The target is a DUF7674 domain-containing protein from an unclassified Acinetobacter.

Target sequence: MINQEIFFDKLFDLVPKLRLFYENEKMEWLPDNPPVTFLMSNLAREILKERFDIDIFSKLFIIIEDGVNSEKIGDAVATGFLESLYFNSNNLEKKMFLSLMGVNSKTYIISLCEFHGISL

Starting nanobody, numbered sequentially along the chain: QVQLQESGGGLVQAGGSLTLSCAVSGLTSSNAATGWFRQAPGKEREFVAAINWSDGSTYYTDSVKGRFTISRDNAKNTVFLQMNSLKPEDTAVYYCAASDFYFEEFVYRAGLYIYWGQGTQVTVSS

In silico complex, binder last:
């Protein structure tokens, strides 16, 4: 079962520049620790600032699906990372992301859209 | 796209009252927070007040307790800051800010808020 440390390690291996962003964010909050859901949301926003090819996003959504399925961090990945990535993306990106999502990631986004009355 | 638009700023005499409004659009989190920050010239931005969208809980910085009231109109997605007994020290640009996440212990931190309005000037004359 993937945990927080493994999730971030996989993420930073895929997109190395996020490691510096993550470490800077944690330093700015010292002596406190930022909530993990907040960190995940901000990391997703940083990804949207970059132009990655579909291969990178395909691998990203595998990491996201593993995270969503985790009993330990699934809520934080879904509500922080996945939501922020999807809803802050433009319409073309949304279509691509939906096609790349694993089953539980897609089910989560669809359910959330239904709850808020948002068309897919 | 979360968008925040402040209104209601202006010039007022000491002891007077003013109501600031913040129209919030695009915020989908049921656990969102909205707050007011202010910045006087040459000073850092400081926390004023915040409200939890979920349960209506409020938090105020000490210097405004008893004088300012934050509230929310759910029907219009509008957050208000009622400012009474205004002092010259309240003169500042007031910023509406929002977060997708309410965390009670961090609601005063500007870093929690990722959506910001353009600000509205409040000037309190003697």
């Amino acid at each position: 079962m993937i945990n927080q440390e493994i999730f971030f390690d996989k993420l930073f291996d895929l997109v190395p520049k996020l490691r510096l962003f993550y470490e800077n964010e944690k330093m700015e909050w010292l002596p406190d620790n930022p909530p993990v859901t907040f960190l995940m949301s901000n990391l997703a926003r940083e990804i949207l600032k970059e132009r990655f090819d579909i291969d990178i996003f395909s691998k990203l959504f595998i990491i996201i699906e593993d995270g969503v399925n985790s009993e330990k961090i699934g809520d934080a990945v879904a509500t922080g990372f996945l939501e922020s990535l999807y809803f802050n993306s433009n319409n073309l990106e949304k279509k691509m992301f939906l096609s790349l999502m694993g089953v539980n990631s897609k089910t989560y986004i669809i359910s959330l859209c239904e709850f808020h009355g948002i068309s897919l | 796209q979360v968008q925040l638009q402040e209104s209601g700023g202006g010039l007022v005499q000491a002891g007077g009252s003013l109501t600031l409004s913040c129209a919030v659009s695009g915020l989908t989190s049921s656990n969102a927070a909205t707050g007011w920050f202010r910045q006087a010239p040459g000073k850092e931005r400081e926390f004023v007040a915040a409200i939890n969208w979920s349960d209506g809980s409020t938090y105020y910085t000490d210097s405004v307790k008893g004088r300012f009231t934050i509230s929310r109109d759910n029907a219009k997605n509008t957050v208000f800051l009622q400012m009474n007994s205004l002092k010259p020290e309240d003169t500042a640009v007031y910023y509406c800010a929002a977060s997708d996440f309410y965390f009670e212990e961090f609601v005063y931190r500007a870093g929690l808020y990722i959506y910001w309005g353009q600000g509205t000037q409040v000037t309190v004359s003697s």

All structures here are modelled, and the effects on binding are predictions that no experiment has tested.

## Candidate 1

In the binder's CDR3 loop, Phe103 rests on target Pro35, while Val107 has no steady contact. Is complex formation favoured or disfavoured by F103L with V107A?

Disfavoured, by prediction, so the starting sequence remains the working design. The variant cannot be placed confidently on the target, leaving the cause unclear.

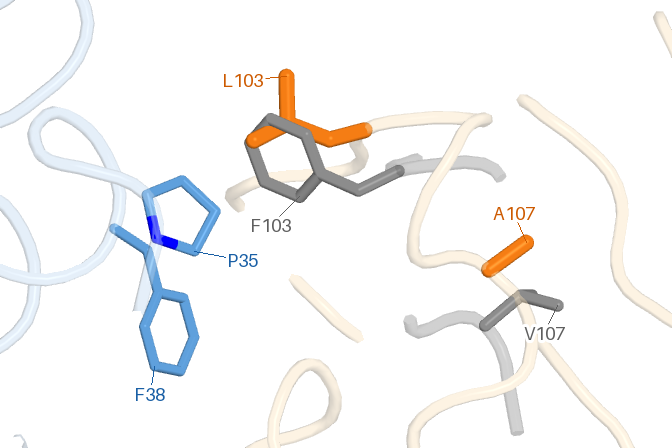
F103L and V107A near target Pro35 and Phe38, with old side chains grey, new ones orange and target residues blue. Dashes in these pictures mark polar contacts in a single prediction; only those that persist from model to model count as bonds in the text.

## Candidate 2

Binder Phe103 lies against target Pro35, and binder Gly111 grazes target Phe38. Would the F103M and G111I variant bind more strongly or more weakly?

More weakly, the prediction suggests, and it is dropped. No reliable binding arrangement emerges to show which mutation matters.

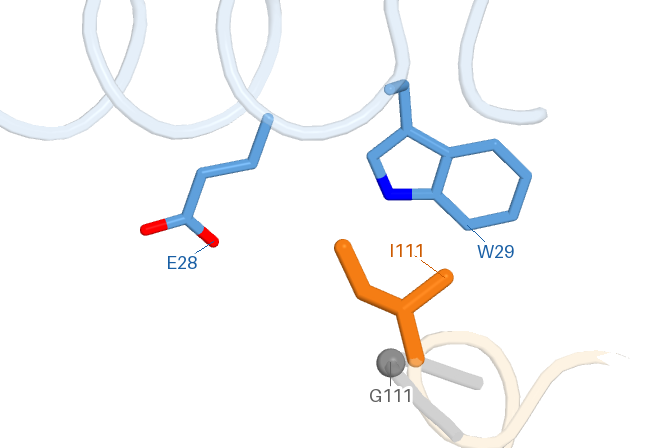
G111I beside target Glu28 and Trp29.

## Candidate 3

The binder's Tyr108 and Gly111 only brush target Asp32 and Phe38, respectively. If we introduce Y108F and G111D, should we expect improvement?

No, expect a decline; neither is kept. The binder's placement is uncertain, but an aspartate near the target's acidic Glu28 might be repelled.

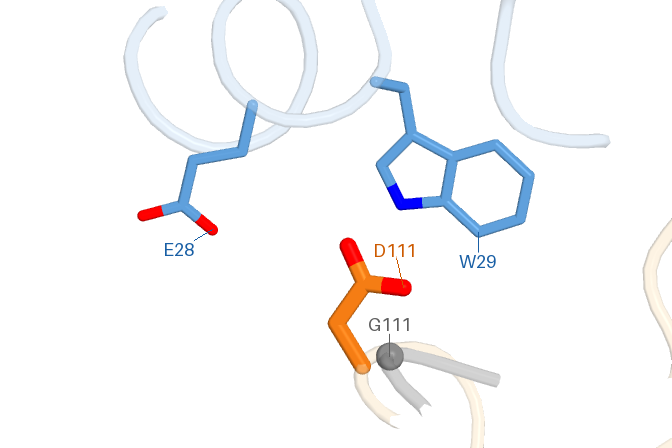
G111D, laid onto the working design's pose, near target Glu28 and Trp29.

## Candidate 4

Binder Arg109 packs against target Trp29, hydrogen-bonds to its backbone and forms a salt bridge with target Asp32, which binder Tyr108 skims. Do Y108D and R109L favour or disfavour complex formation?

They are predicted to disfavour it and are discarded. No dependable pose emerges. Plausibly, leucine cannot replace arginine's polar bonds, and the added aspartate repels target Asp32.

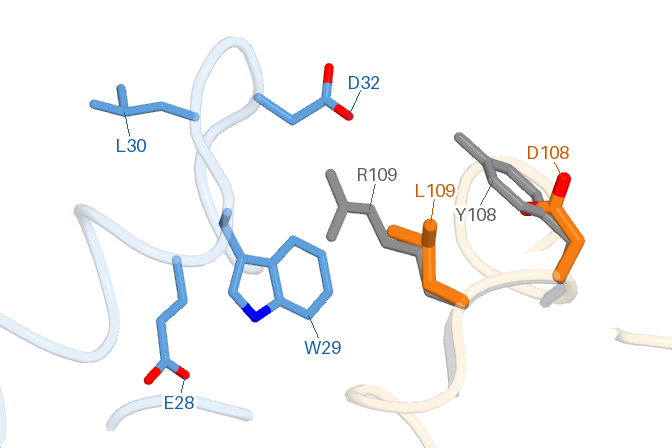
R109L and Y108D, laid onto the working design's pose, with target Glu28, Trp29, Leu30 and Asp32.

## Candidate 5

Binder Phe101 sits against target Thr37, Phe38 and Ser41, and binder Phe106 against target Trp29, Asp32 and Pro35. Would F101M with F106R make a stronger or weaker candidate?

Weaker, as modelled, so the working design stands. The variant finds no convincing placement, perhaps because two flat packing surfaces give way to flexible chains.

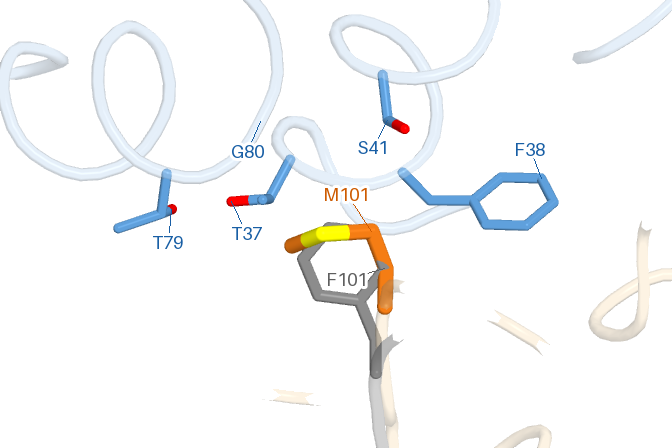
F101M among target Thr37, Phe38, Ser41, Thr79 and Gly80.

## Candidate 6

Binder Gly111 hardly reaches target Phe38, while binder Ile114 leans on target Arg45. Should we expect G111P and I114V to improve binding?

Yes, improvement is expected, and both enter the working design. Pro111 packs against target Glu28 and Trp29, Val114 meets target Phe38 instead, and binder Leu112 gains contact with target Trp29. Proline may stiffen CDR3 while adding packing surface, though the mutations' contributions cannot be separated.

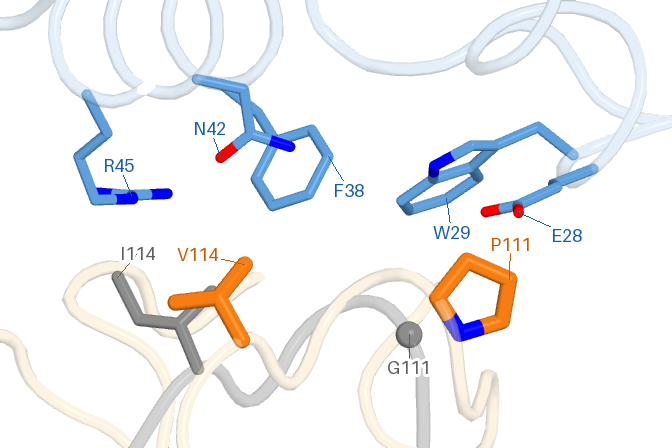
I114V and G111P with target Glu28, Trp29, Phe38, Asn42 and Arg45.

## Candidate 7

Binder Tyr108 grazes target Asp32, and binder Leu112 nestles against target Trp29 and Phe38. Is complex formation favoured by Y108G with L112F?

It is disfavoured in the prediction, and neither stays. Phe112 keeps both aromatic partners, while Gly108 has no steady contact. Despite gains elsewhere, binder Arg109 loses its hydrogen bond to target Trp29, and binder Pro111 and Val114 lose target Glu28 and Phe38, respectively. A bulkier ring or looser backbone may shift the loop.

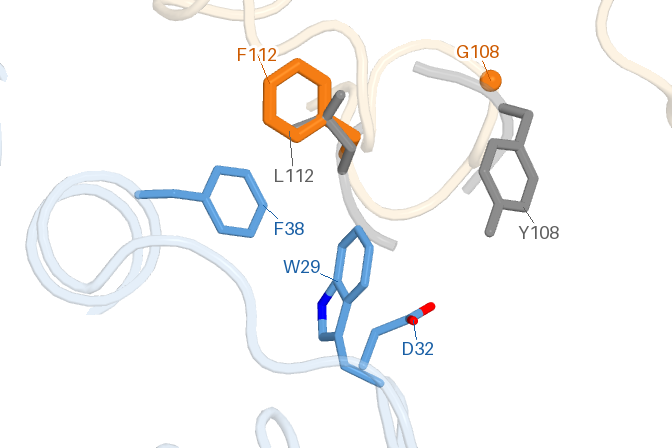
L112F and Y108G with target Trp29, Asp32 and Phe38.

## Candidate 8

Binder Phe103 touches target Pro35, while binder Ala110 has no consistent partner. Would the F103Y and A110R variant be stronger or weaker?

Stronger, by prediction, and both mutations carry forward. Tyr103 keeps target Pro35 and adds Phe38, while Arg110 makes no steady contact. Broader ring packing could help, as could positive charge near an acidic stretch of the target.

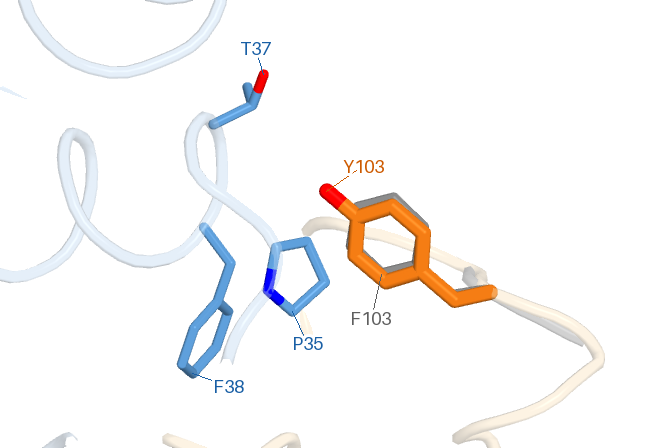
F103Y beside target Pro35, Thr37 and Phe38.

## Candidate 9

Binder Tyr108 skims target Asp32, and binder Leu112 contacts target Trp29 and Phe38. If we introduce Y108F and L112I, should the binder improve?

No, expect a steep decline; both are rejected. Without a trustworthy pose, contacts cannot explain why such conservative changes cost so much. Isoleucine's branching near the backbone may fit poorly against the target's rings.

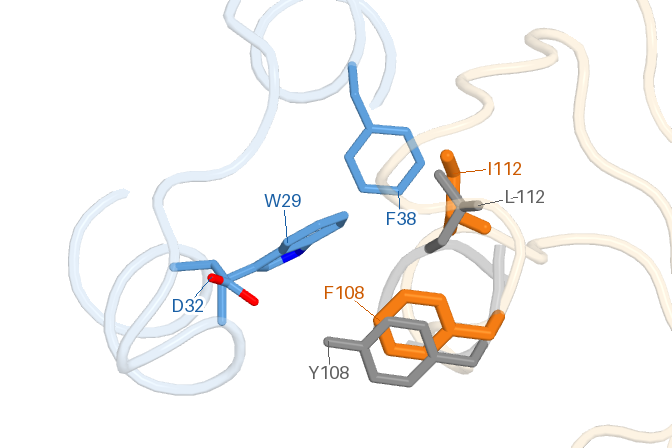
L112I and Y108F near target Trp29, Asp32 and Phe38.

## Candidate 10

Binder Tyr103 rests on target Pro35 and Phe38, while binder Arg110 lacks a steady partner. Is complex formation favoured or disfavoured by Y103L with R110E?

Disfavoured, as computed, so the working design is unchanged. Leu103 keeps both contacts, and Glu110 has no stable one. Binder Val114 loses target Phe38, although contacts appear elsewhere. Losing the ring or bringing negative charge near target Glu28 and Asp32 may be responsible.

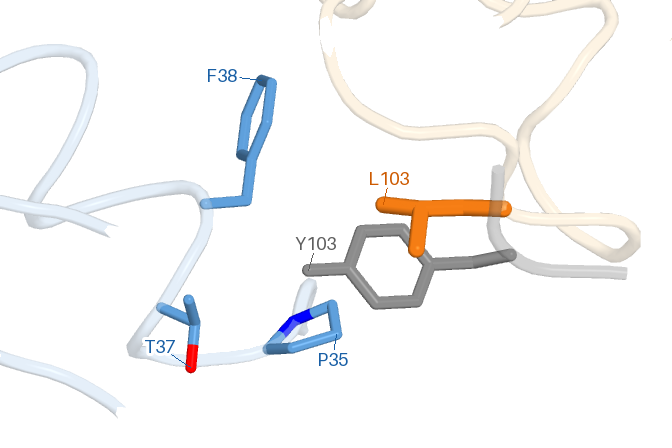
Y103L beside target Pro35, Thr37 and Phe38.

## Candidate 11

Binder Phe101 packs against target Thr37, Phe38 and Ser41, and binder Arg110 remains unpaired. Would F101Y with R110E be a stronger or weaker candidate?

Much weaker, the prediction says, and it is set aside. Tyr101 retains the packing and adds a hydrogen bond to the backbone of target Thr79, while Glu110 stays unpaired, so contacts do not explain the drop. Burying a hydroxyl may be costly, on top of any penalty for reversing the charge.

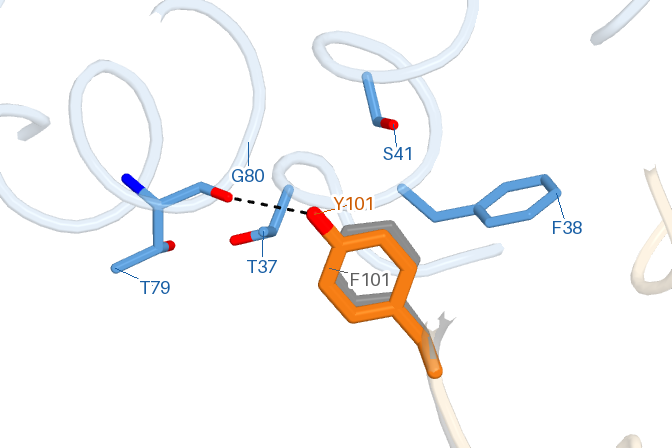
F101Y among target Thr37, Phe38, Ser41, Thr79 and Gly80.

## Candidate 12

Binder Asp100 just reaches target Ser41, and binder Leu112 spans target Trp29 and Phe38. Should we expect improvement from D100Y and L112M?

No, expect a large decline; neither is retained. Tyr100 hydrogen-bonds to target Ser41 and Asn42 and packs against Ser41 and Arg45, but Met112 holds only target Trp29. Lost packing on Phe38, or lost negative charge near Arg45, may outweigh the new bonds.

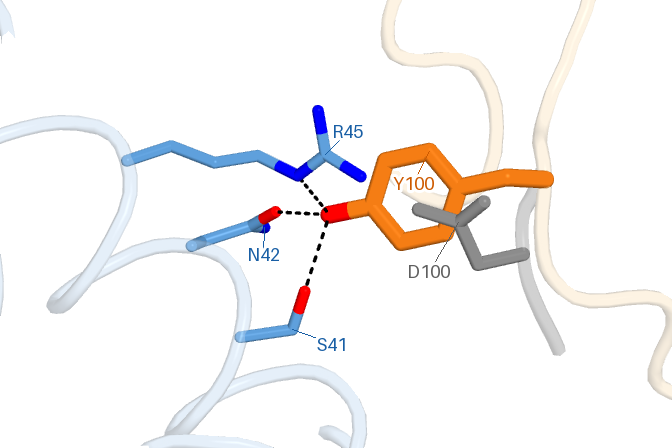
D100Y with target Ser41, Asn42 and Arg45.

## Candidate 13

Ser30, in the binder's CDR1, has no steady contact, and Tyr115, in its CDR3, brushes target Arg45 and Asn88. Do S30R and Y115D favour or disfavour complex formation?

They favour it, by prediction, and join the working design. Arg30 packs against target Glu83 and Phe87 and forms a salt bridge with Glu83, while Asp115 forms one with target Arg45. Pairing opposite charges probably helps, though neither mutation is tested alone.

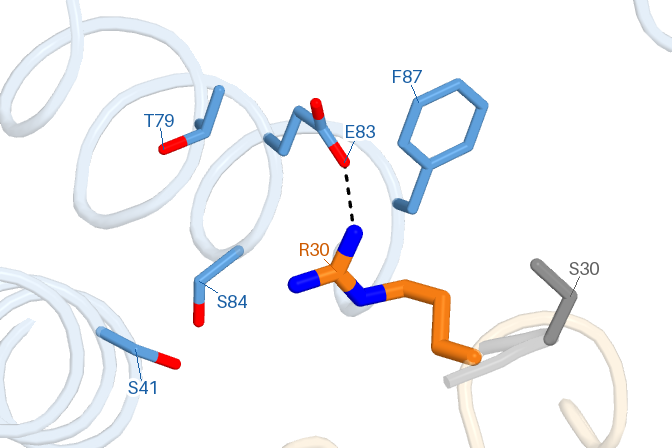
S30R, with the earlier binder laid onto the new pose, near target Glu83, Ser84 and Phe87.

## Candidate 14

Binder Arg30 engages target Glu83 and Phe87, and binder Pro111 lies on target Glu28 and Trp29. Would the R30Y and P111D variant be stronger or weaker?

Far weaker, as modelled, and it is dropped. Its placement is unreliable, but tyrosine cannot keep the salt bridge, and aspartate may again be repelled by target Glu28.

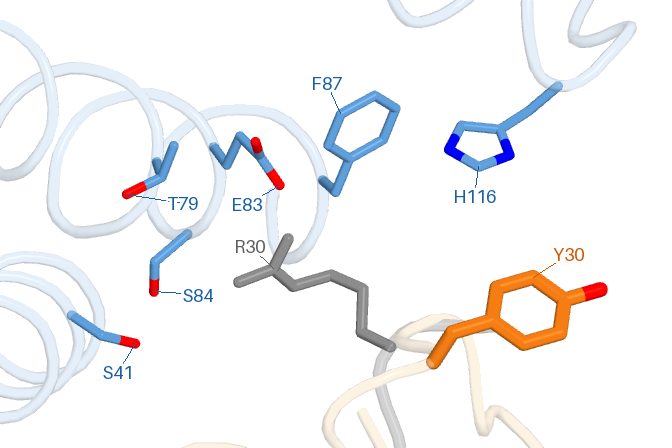
R30Y, laid onto the working design's pose, near target Glu83, Ser84 and Phe87.

## Candidate 15

Binder Arg30 meets target Glu83 and Phe87, while binder Leu112 touches target Trp29 and Phe38. If we introduce R30Y and L112Y, should binding improve?

No, a decline is expected, and the working design stays. Tyr30 has no steady contact, and Tyr112 keeps only target Trp29. The missing salt bridge and reduced packing are both plausible causes.

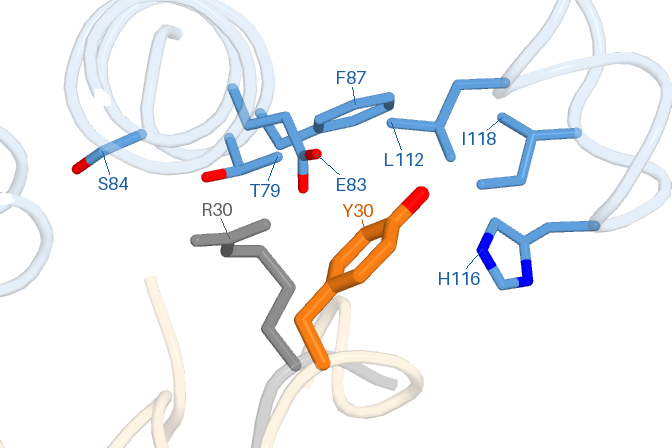
R30Y near target Thr79, Glu83, Ser84 and Phe87.

## Candidate 16

Binder Arg30 contacts target Glu83 and Phe87, and binder Tyr103 now rests only on target Pro35. Is complex formation favoured or disfavoured by the reversions R30S and Y103F?

Strongly disfavoured, by prediction, so neither is adopted. Ser30 makes no lasting contact, and binder Arg109 loses a hydrogen bond to the backbone of target Leu30. Phe103 touches both target Pro35 and Phe38, so the contacts hint that losing Arg30 matters, without isolating it.

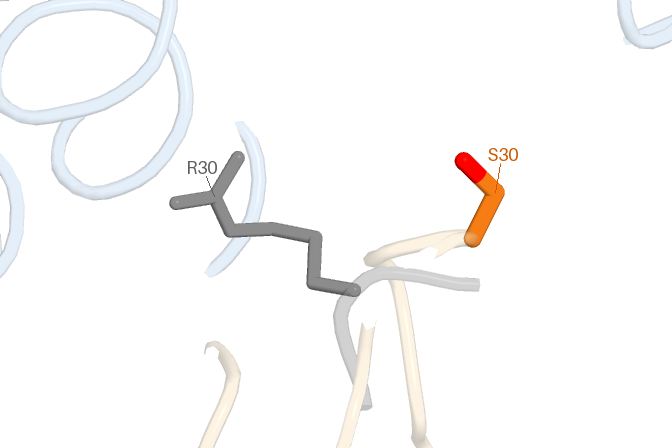
R30S, with the earlier binder laid onto the new pose.

## What this target wants

The best design is candidate 13, carrying S30R, F103Y, A110R, G111P, I114V and Y115D. It is predicted to bind far better than the start, with a confidently modelled interface.

Final sequence: QVQLQESGGGLVQAGGSLTLSCAVSGLTSRNAATGWFRQAPGKEREFVAAINWSDGSTYYTDSVKGRFTISRDNAKNTVFLQMNSLKPEDTAVYYCAASDFYYEEFVYRRPLYVDWGQGTQVTVSS

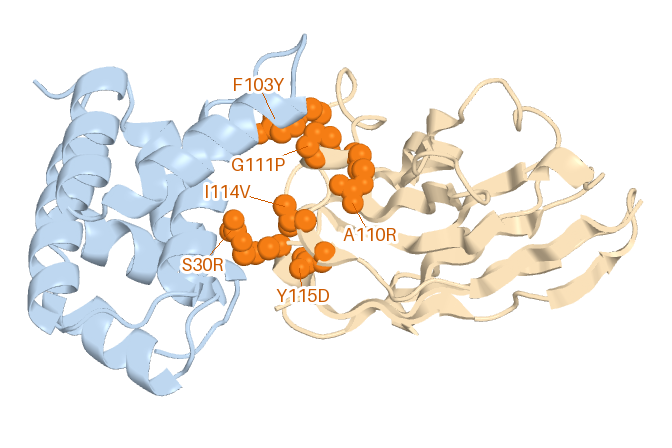
The final complex, with the target pale blue, the binder pale orange and side chains that differ from the start as orange spheres.

The predictions favour a CDR3 that covers the target's Trp29, Pro35 and Phe38. On the binder, that means aromatic rings at Phe101, Tyr103 and Phe106, alongside compact nonpolar side chains at Pro111, Leu112 and Val114.

Around this patch, they favour complementary charges. Binder Arg109 pairs with target Asp32 and bonds to the backbone of target Glu28, Trp29 and Leu30, while binder Asp100 and Asp115 pair with target Arg45. In CDR1, Arg30 pairs with target Glu83, and binder Leu27 packs against target Phe87 and Asn88.

They argue against acidic residues at binder positions 110 and 111, against replacing Phe101, Tyr108 or Leu112 even conservatively, and against giving up the salt bridges. Each warning rests on paired mutations, so blame for any single one is tentative. Extra contacts alone do not ensure better predicted binding.